Interviewer: What chemical problem does this site pose for a binder?

Designer: It mixes two kinds of surface. Greasy side chains, including leucine, valine, isoleucine and tryptophan, lie among glycines and strand backbone whose polar groups can still hydrogen-bond. Glutamates and histidines sit close by. A binder has to cover the greasy part without leaving polar groups unpaired.

Interviewer: The target is a bacterial DUF3553 domain-containing protein, and the binder is a nanobody, which meets its target through three loops, CDR1 to CDR3. Both chains are numbered sequentially, not by an antibody scheme.
Target: MSIARSQLSPEQLAHKWNRRFPIGTRVRYWTGTRDKPGKVSVTKSEAQVLGGHTAVLWVEGESGCISLSHVEPIAGGAA
Starting nanobody: QVQLQESGGGLVQAGGSLRLSCAASGSISSLNIMGWYRQAPGKEREFVAGITDSGYTNYADSVKGRFTISRDNAKNTVYLQMNSLKPEDTAVYYCAVTYFEPDDDGGYFKPVSEYWGQGTQVTVSS

Predicted starting complex, target first:
Amino acid sequence: MSIARSQLSPEQLAHKWNRRFPIGTRVRYWTGTRDKPGKVSVTKSEAQVLGGHTAVLWVEGESGCISLSHVEPIAGGAA
Amino acid sequence: QVQLQESGGGLVQAGGSLRLSCAASGSISSLNIMGWYRQAPGKEREFVAGITDSGYTNYADSVKGRFTISRDNAKNTVYLQMNSLKPEDTAVYYCAVTYFEPDDDGGYFKPVSEYWGQGTQVTVSS
């Protein structure tokens, strides 16, 4: 059943992120469409589920939270 | 137009415990974080603890291990269990809820409204 692997739950996505990336990880992120230049910051929270359907996290400098679909770790390791 | 009602404050001896409650009423939507803040005389209001609608918790370093936040989503009520209280925990404790909305593509969740309770006094005597 290869199709099921591509549809991780929000909880599974958050868990997968948290196993790989500690708080303080340097990231590129987008608060809008990904065709614009991304912003750079460090994570200040673990990934967590908001609204029961989206894995999100917080970064320094933003009052809102960002979906993991809009966050990429930057090579060079955690901050 | 959310209304927050706090209760459970009072006077307690150092080392004691209190449990604060805050019930939210009115128009309640998903995508929220409820939390507790406190303000001691002459100091700025500071974050104490927060809990998302999905149950994830965050704590200020000064209260980790002593305070526990929880919520009952069916009642839209948040609780703060405060153990091992110290005189420096003396403050007015405020409940707050922050609501979020996703942007057009769903990648960013912007805080769009924030509601505060009237506060409840916690006094810890030595």
How should the outcomes be read?

Designer: As computation. A model predicts each structure, and its own judgement of the interface, not a laboratory test, labels a design better or worse. Whether any of them truly binds is unknown. Each design is compared with the reference, the best so far, which at first is the starting nanobody.

Interviewer: The first design combines Y99L, D103G, F109Y and V112T, all in CDR3. What do the old residues do?

Designer: Phe109 matters most, packing on the target's Leu50, Thr54, Val56 and Cys65 while its backbone hydrogen-bonds with Cys65. Asp103 only grazes target Thr31 and Gly32, and Tyr99 and Val112 have no steady contact. By the model, this design is less likely to bind, so the reference stays. The new side chains get no reliable placement, so the contacts don't say which of the four mutations is responsible.

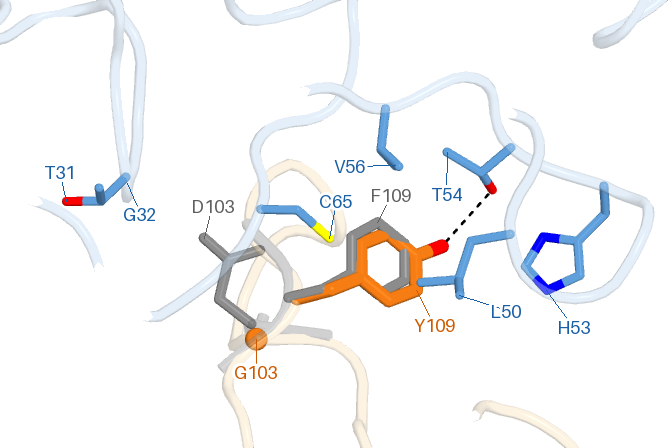
F109Y and D103G near target residues Leu50, His53, Thr54, Val56 and Cys65, with the old side chains gray, the new ones orange and the target's residues blue. These views use one predicted model apiece and draw its polar contacts as dashes; the description keeps to bonds found in a majority of the models.

Interviewer: Next, G107S alone. What is Gly107 doing?

Designer: It sits in CDR3, and its backbone hydrogen-bonds with the backbone of target Ser67. With serine, predicted affinity stays about level, and the reference is kept. Ser107 holds that backbone bond, adds a side-chain hydrogen bond to the backbone of target Gly32 and touches target His70. Meanwhile the binder's Asp105 loses its hydrogen bond to His70, so gain and loss may roughly cancel.

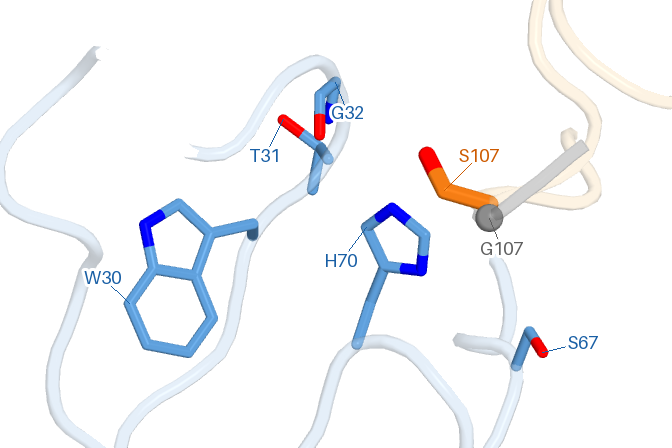
G107S beside target residues Trp30, Thr31, Gly32, Ser67 and His70.

Interviewer: And G107M, at the same glycine?

Designer: The same backbone bond to target Ser67 is at stake, now with a long, greasy side chain. Computed binding drops sharply, and the reference stands. The model finds no dependable position for Met107. Since serine is tolerated here, size is a plausible culprit.

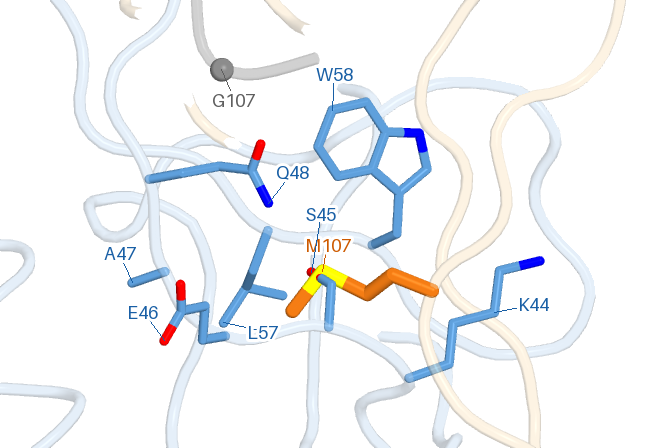
G107M laid onto the reference pose, with target residues including Ser45, Gln48 and Trp58 drawn.

Interviewer: Now T52R in CDR2 with Y108E and F109K in CDR3. What do those residues touch?

Designer: Thr52 brushes target Gln48 and Val49. Tyr108 packs on target Thr31, Gly64 and Ile66, and its side chain hydrogen-bonds to Glu62 and to the backbone of Gly64. Phe109 covers the greasy patch around target Leu50 and Val56. Predicted affinity falls a long way, so nothing carries forward. No trustworthy contacts remain to read. One likely factor is charge: Glu108 would face the target's Glu62, and Lys109 would put a charge against a greasy patch. The three mutations aren't separated, though.

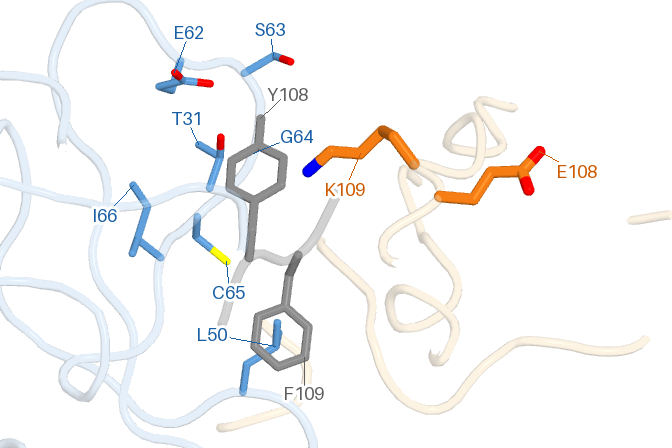
F109K and Y108E laid onto the reference pose, near target residues Leu50, Glu62, Gly64, Cys65 and Ile66.

Interviewer: D53N, P102R and S113A come together next. Which of them faces the target?

Designer: Only Asp53, in CDR2, whose side chain hydrogen-bonds to the backbone of target Gly51. Pro102 and Ser113, in CDR3, have no steady contact. The model rates this design less likely to bind, and the reference is unchanged. The interface is no longer clearly placed. Losing the negative charge at 53 may weaken that hydrogen bond, but P102R could equally be to blame.

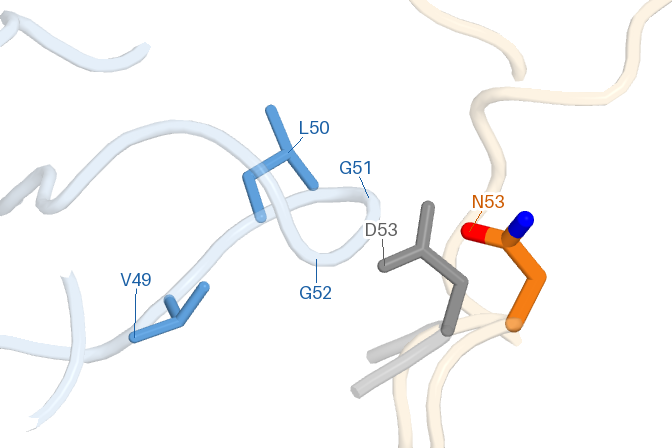
D53N near target residues Val49, Leu50, Gly51 and Gly52.

Interviewer: What about N58D in CDR2 with F100Y, Y108M and P111V in CDR3?

Designer: Asn58 grazes target Gln48, Phe100 packs on target Trp58, and Pro111 packs on target Ser63. Tyr108 has its packing and its hydrogen bonds to Glu62 and Gly64. The computed result is much worse, and the reference holds. Again there is no settled arrangement to inspect. Methionine can still pack, but it cannot replace a tyrosine hydroxyl's hydrogen bonds, which may be part of the loss.

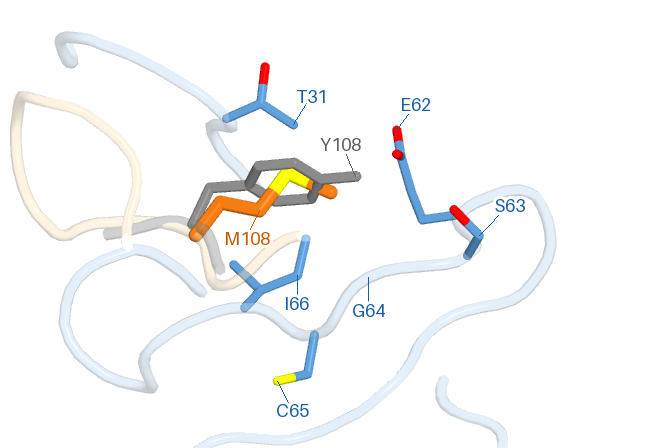
Y108M near target residues Thr31, Glu62, Gly64 and Ile66.

Interviewer: The next design has S54I in CDR2 and D105Y, G106T and Y108N in CDR3. What is being replaced?

Designer: Ser54 packs on target Val49 and hydrogen-bonds to the backbone of Gly52. Asp105 packs on and hydrogen-bonds to target His70, Gly106 skims Ser67, and Tyr108 has the role already described. Computed binding goes down heavily, leaving the reference in place. The model offers no firm pose. Asparagine is polar but lacks tyrosine's aromatic ring, which could matter, though four mutations at once prevent a clear verdict.

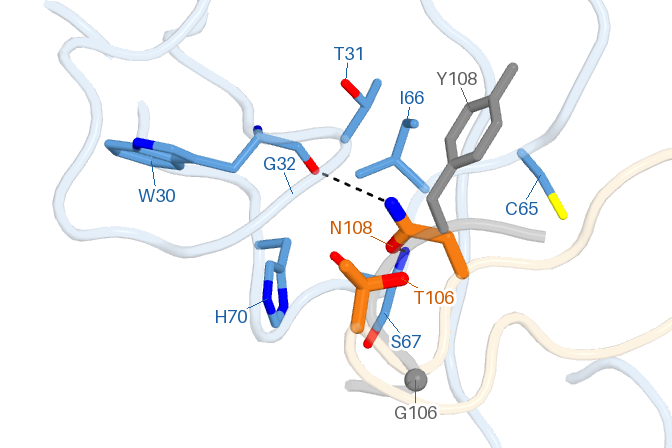
Y108N and G106T near target residues Thr31, Gly32, Ile66, Ser67 and His70.

Interviewer: Y56W is a single mutation in CDR2. What does Tyr56 contribute?

Designer: It packs on target Gln48 and Val49, at the edge of a strand. With tryptophan, the design is more likely to bind, by the model, and it becomes the new reference. Trp56 keeps both contacts and also reaches Glu11, Ala14 and His15 on a neighbouring target helix. The larger aromatic surface probably accounts for the gain.

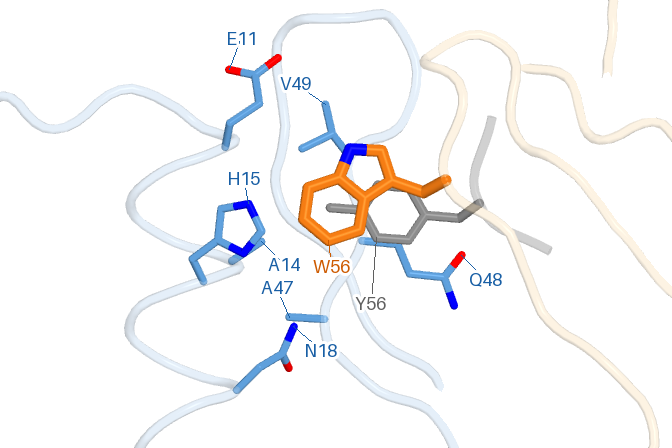
Y56W near target residues Glu11, Ala14, His15, Gln48 and Val49.

Interviewer: With Trp56 in place, L31D and I33V in CDR1 join F109Y and S113A in CDR3. What do the old residues hold?

Designer: Leu31 packs on target Leu50, Ile33 on target Trp58, and Phe109 on the patch of Leu50, Thr54, Val56 and Cys65. Ser113 has no steady contact. Predicted affinity rises, and all four mutations enter the reference. Asp31 still touches Leu50 and now hydrogen-bonds to target His53. Val33 stays on Trp58. Tyr109 keeps the patch, adds His53 and hydrogen-bonds to Thr54. The new polar pairings are a reasonable explanation, but no single mutation earns the credit, especially as F109Y also appears in the first, weaker design.

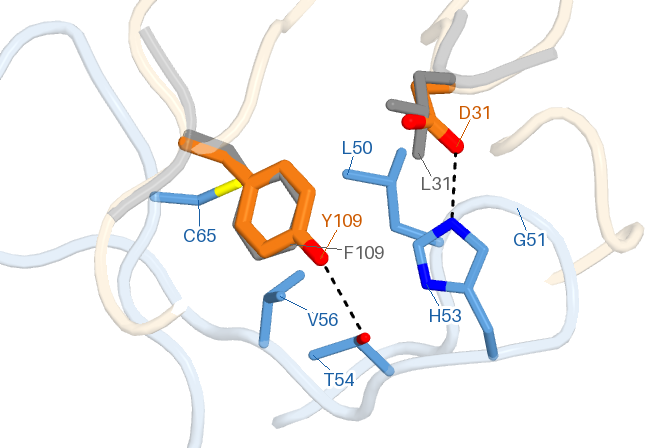
F109Y and L31D near target residues Leu50, His53, Thr54, Val56 and Cys65.

Interviewer: On that reference come T57S and N58Q in CDR2, plus T98K at the start of CDR3. Do the old residues do much?

Designer: Little. Asn58 lightly touches target Ser45 and Gln48, while Thr57 and Thr98 have no steady contact. Even so, computed binding goes up, and all three mutations are carried forward. Gln58 now packs properly on Ser45, Ser57 just grazes Gln48, and Lys98 still touches nothing steadily. The longer side chain at 58 may help, but the contacts explain the gain only in part.

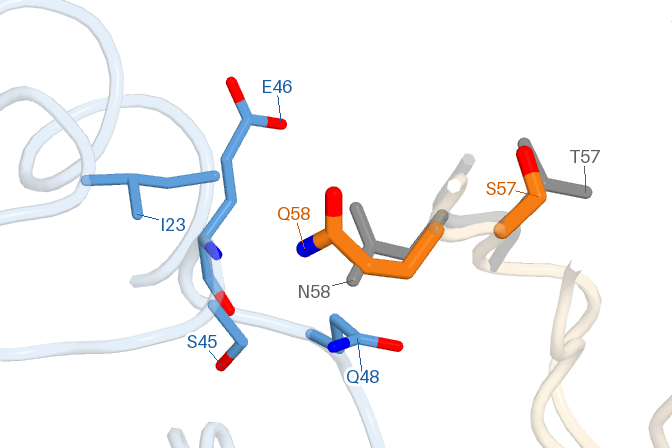
N58Q and T57S near target residues Ile23, Ser45, Glu46 and Gln48.

Interviewer: Now S54V alone. What does Ser54 do in this reference?

Designer: It packs on target Val49, and its side chain hydrogen-bonds to the backbone of Gly51 and Gly52. The valine version is less likely to bind, by the model, and is dropped. Val54 packs on all three residues but makes no hydrogen bond, and the binder's Asp31 loses its packing on target Leu50. The likely reason is that a greasy side chain leaves polar backbone groups unsatisfied.

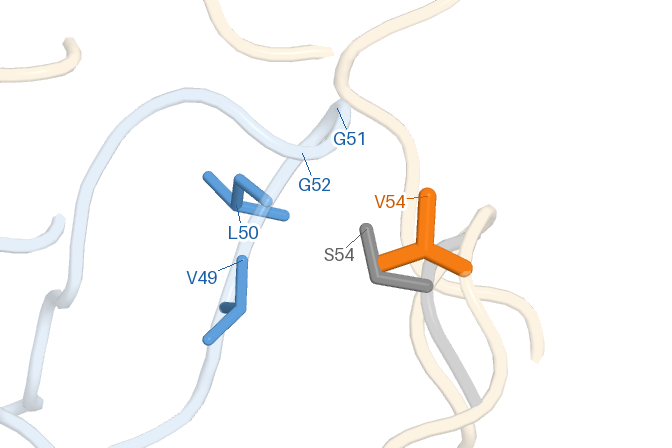
S54V near target residues Val49, Leu50, Gly51 and Gly52.

Interviewer: Y109D is also a single mutation. What is at stake?

Designer: Tyr109 packs on target Leu50, His53, Thr54, Val56 and Cys65, hydrogen-bonds to Thr54, and pairs its backbone with that of Cys65. Predicted affinity collapses with aspartate, so the reference keeps its tyrosine. No reliable contacts survive. A small, charged side chain probably suits this largely greasy patch badly, and here no other mutation shares the blame.

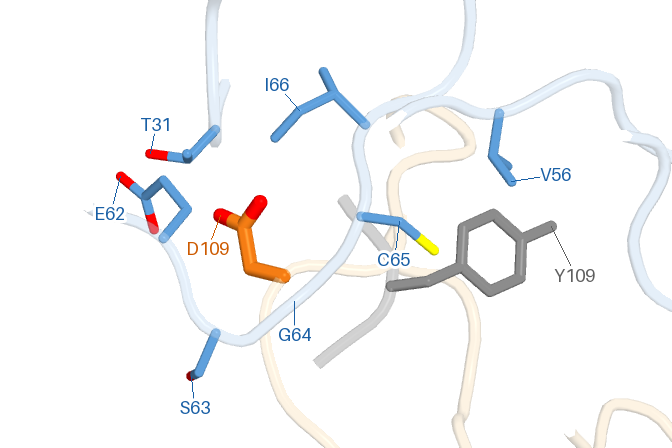
Y109D laid onto the reference pose, near target residues Val56, Glu62, Gly64, Cys65 and Ile66.

Interviewer: F100Y returns, this time alone. What does Phe100 touch?

Designer: Target Trp58 and Gly64. The model sees practically no difference, and the reference keeps phenylalanine. Tyr100 packs on the same two residues, so the aromatic ring seems to be what counts, with the added hydroxyl neither helping nor hurting.

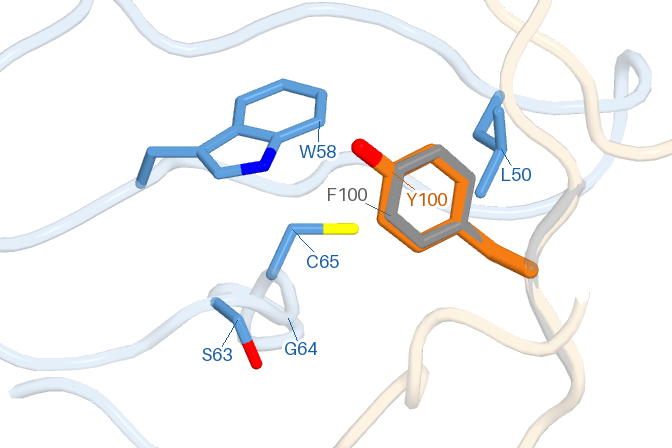
F100Y near target residues Leu50, Trp58, Gly64 and Cys65.

Interviewer: Then S54M, W56N and S57H in CDR2, with K110A in CDR3?

Designer: Ser54 has its backbone hydrogen bonds, and Trp56 spans target Gln48, Val49 and the helix residues Glu11, Ala14 and His15. Ser57 and Lys110 make only marginal contacts, with Gln48 and Gly64. This design is far less likely to bind, by the model, and is set aside. Met54 packs on Gly51 and Gly52 without hydrogen bonds. Asn56 hydrogen-bonds to the backbone of Val49 but loses all the packing. Losing that broad aromatic surface is a probable cause, although S54M may share it.

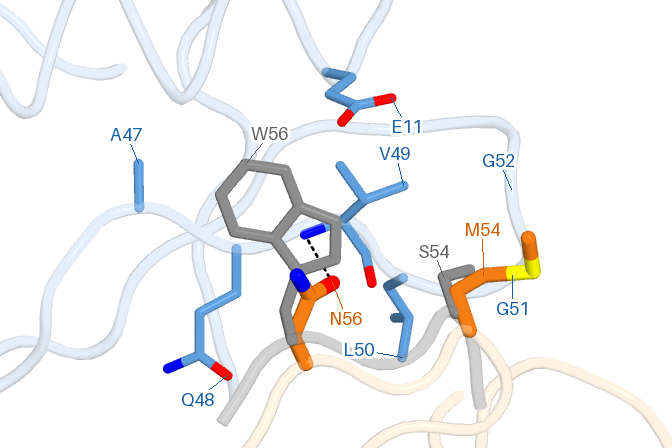
W56N and S54M near target residues Glu11, Gln48, Val49, Gly51 and Gly52.

Interviewer: The next design has D31I, W56Y, Q58N and D103G. What would these give up?

Designer: Asp31 offers its hydrogen bond to target His53, Trp56 its reach to the helix, and Gln58 its packing on Ser45. Asp103 only brushes Thr31 and Gly32. Computed binding falls steeply, and the reference survives. Ile31 still packs on Leu50 but loses His53, Tyr56 retreats to Gln48 and Val49, and Asn58 swaps its packing for a hydrogen bond to Gln48. Less aromatic surface and one fewer polar pairing fit the drop, without showing which matters more.

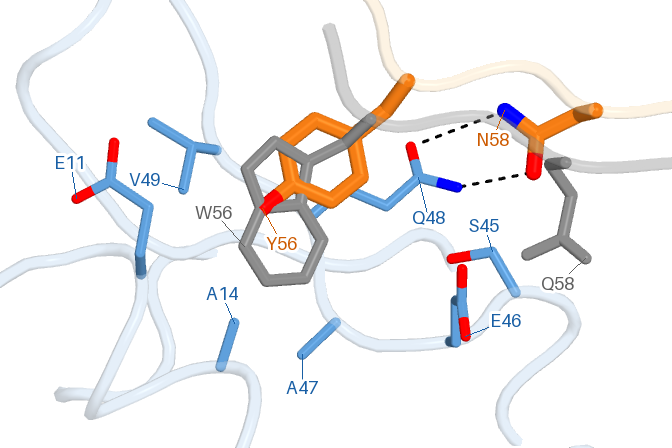
W56Y and Q58N near target residues Glu11, Ala14, Ser45, Gln48 and Val49.

Interviewer: S54G joins G106D, G107R and P111I. What do the old residues provide?

Designer: Ser54 gives its hydrogen bonds to Gly51 and Gly52, Gly107 its backbone bond with Ser67, and Pro111 its packing on Ser63. Gly106 barely meets Ser67. Predicted affinity falls by a large margin, and the reference stays. Yet Arg107 gains contacts with target Gly32, Thr33 and His70, and Ile111 stays on Ser63. Gly54, having no side chain, touches nothing steadily, which may contribute. The contacts leave the size of the drop unexplained.

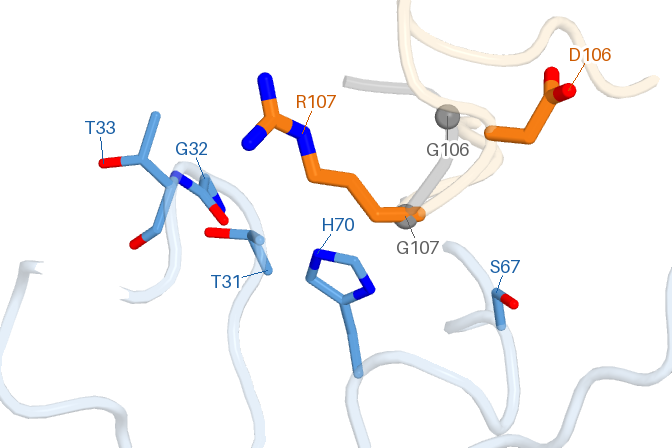
G107R and G106D near target residues Gly32, Thr33, Ser67 and His70.

Interviewer: And F100I, on its own?

Designer: This again tests the residue that packs on target Trp58 and Gly64, now with a greasy side chain that has no ring. The model puts it far below the reference, so Phe100 remains. Ile100 shifts to target Leu50, and the binder's Val33 also lets go of Trp58. Since tyrosine is tolerated here, losing the aromatic ring is the likeliest reason.

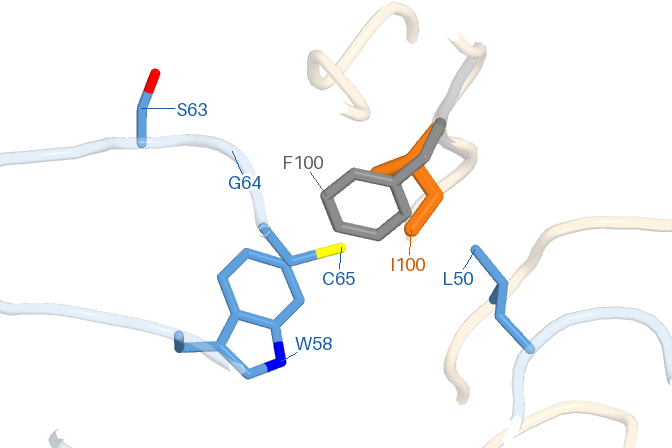
F100I near target residues Leu50, Trp58, Gly64 and Cys65.

Interviewer: Which design stands at the end?

Designer: The reference carrying Y56W, L31D, I33V, F109Y, S113A, T57S, N58Q and T98K. Its predicted binding is far better than the starting nanobody's.
Best design: QVQLQESGGGLVQAGGSLRLSCAASGSISSDNVMGWYRQAPGKEREFVAGITDSGWSQYADSVKGRFTISRDNAKNTVYLQMNSLKPEDTAVYYCAVKYFEPDDDGGYYKPVAEYWGQGTQVTVSS

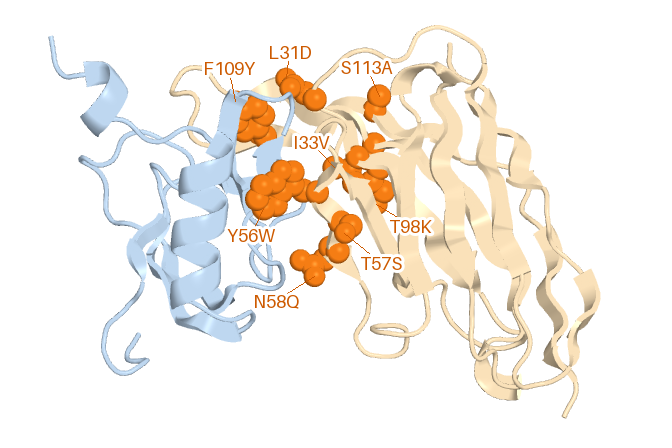
The whole complex, with the target pale blue, the binder pale orange, and the side chains that differ from the start shown as orange spheres.

Interviewer: So what does this target want from a binder?

Designer: The predictions favor aromatic side chains at the greasy contacts. Position 56 does best with tryptophan, which bridges the strand and the helix. Position 100 needs a ring, either phenylalanine or tyrosine. Position 109 wants a large aromatic, and aspartate alone is enough to ruin it. Tyrosine fits the best design there, but its advantage over phenylalanine is never isolated. Tyr108 looks valuable for combining packing with hydrogen bonds: every design that replaces it does far worse, though always alongside other mutations.

Interviewer: And the polar positions?

Designer: Small and polar suits position 54, where serine reaches the backbone of target Gly51 and Gly52; valine alone does worse. Asp53 appears to play a similar part at Gly51, and Asp31 pairs with His53, but both are tested only in combinations. Position 107 accepts glycine or serine, while methionine is strongly disfavored. At 58, glutamine's packing on Ser45 looks useful but unproven. Overall, the predictions advise against charge on the greasy patch, greasy side chains where the target's backbone wants a hydrogen bond, and bulk at 107. They also caution that extra contacts, like those of Arg107, don't guarantee a better design.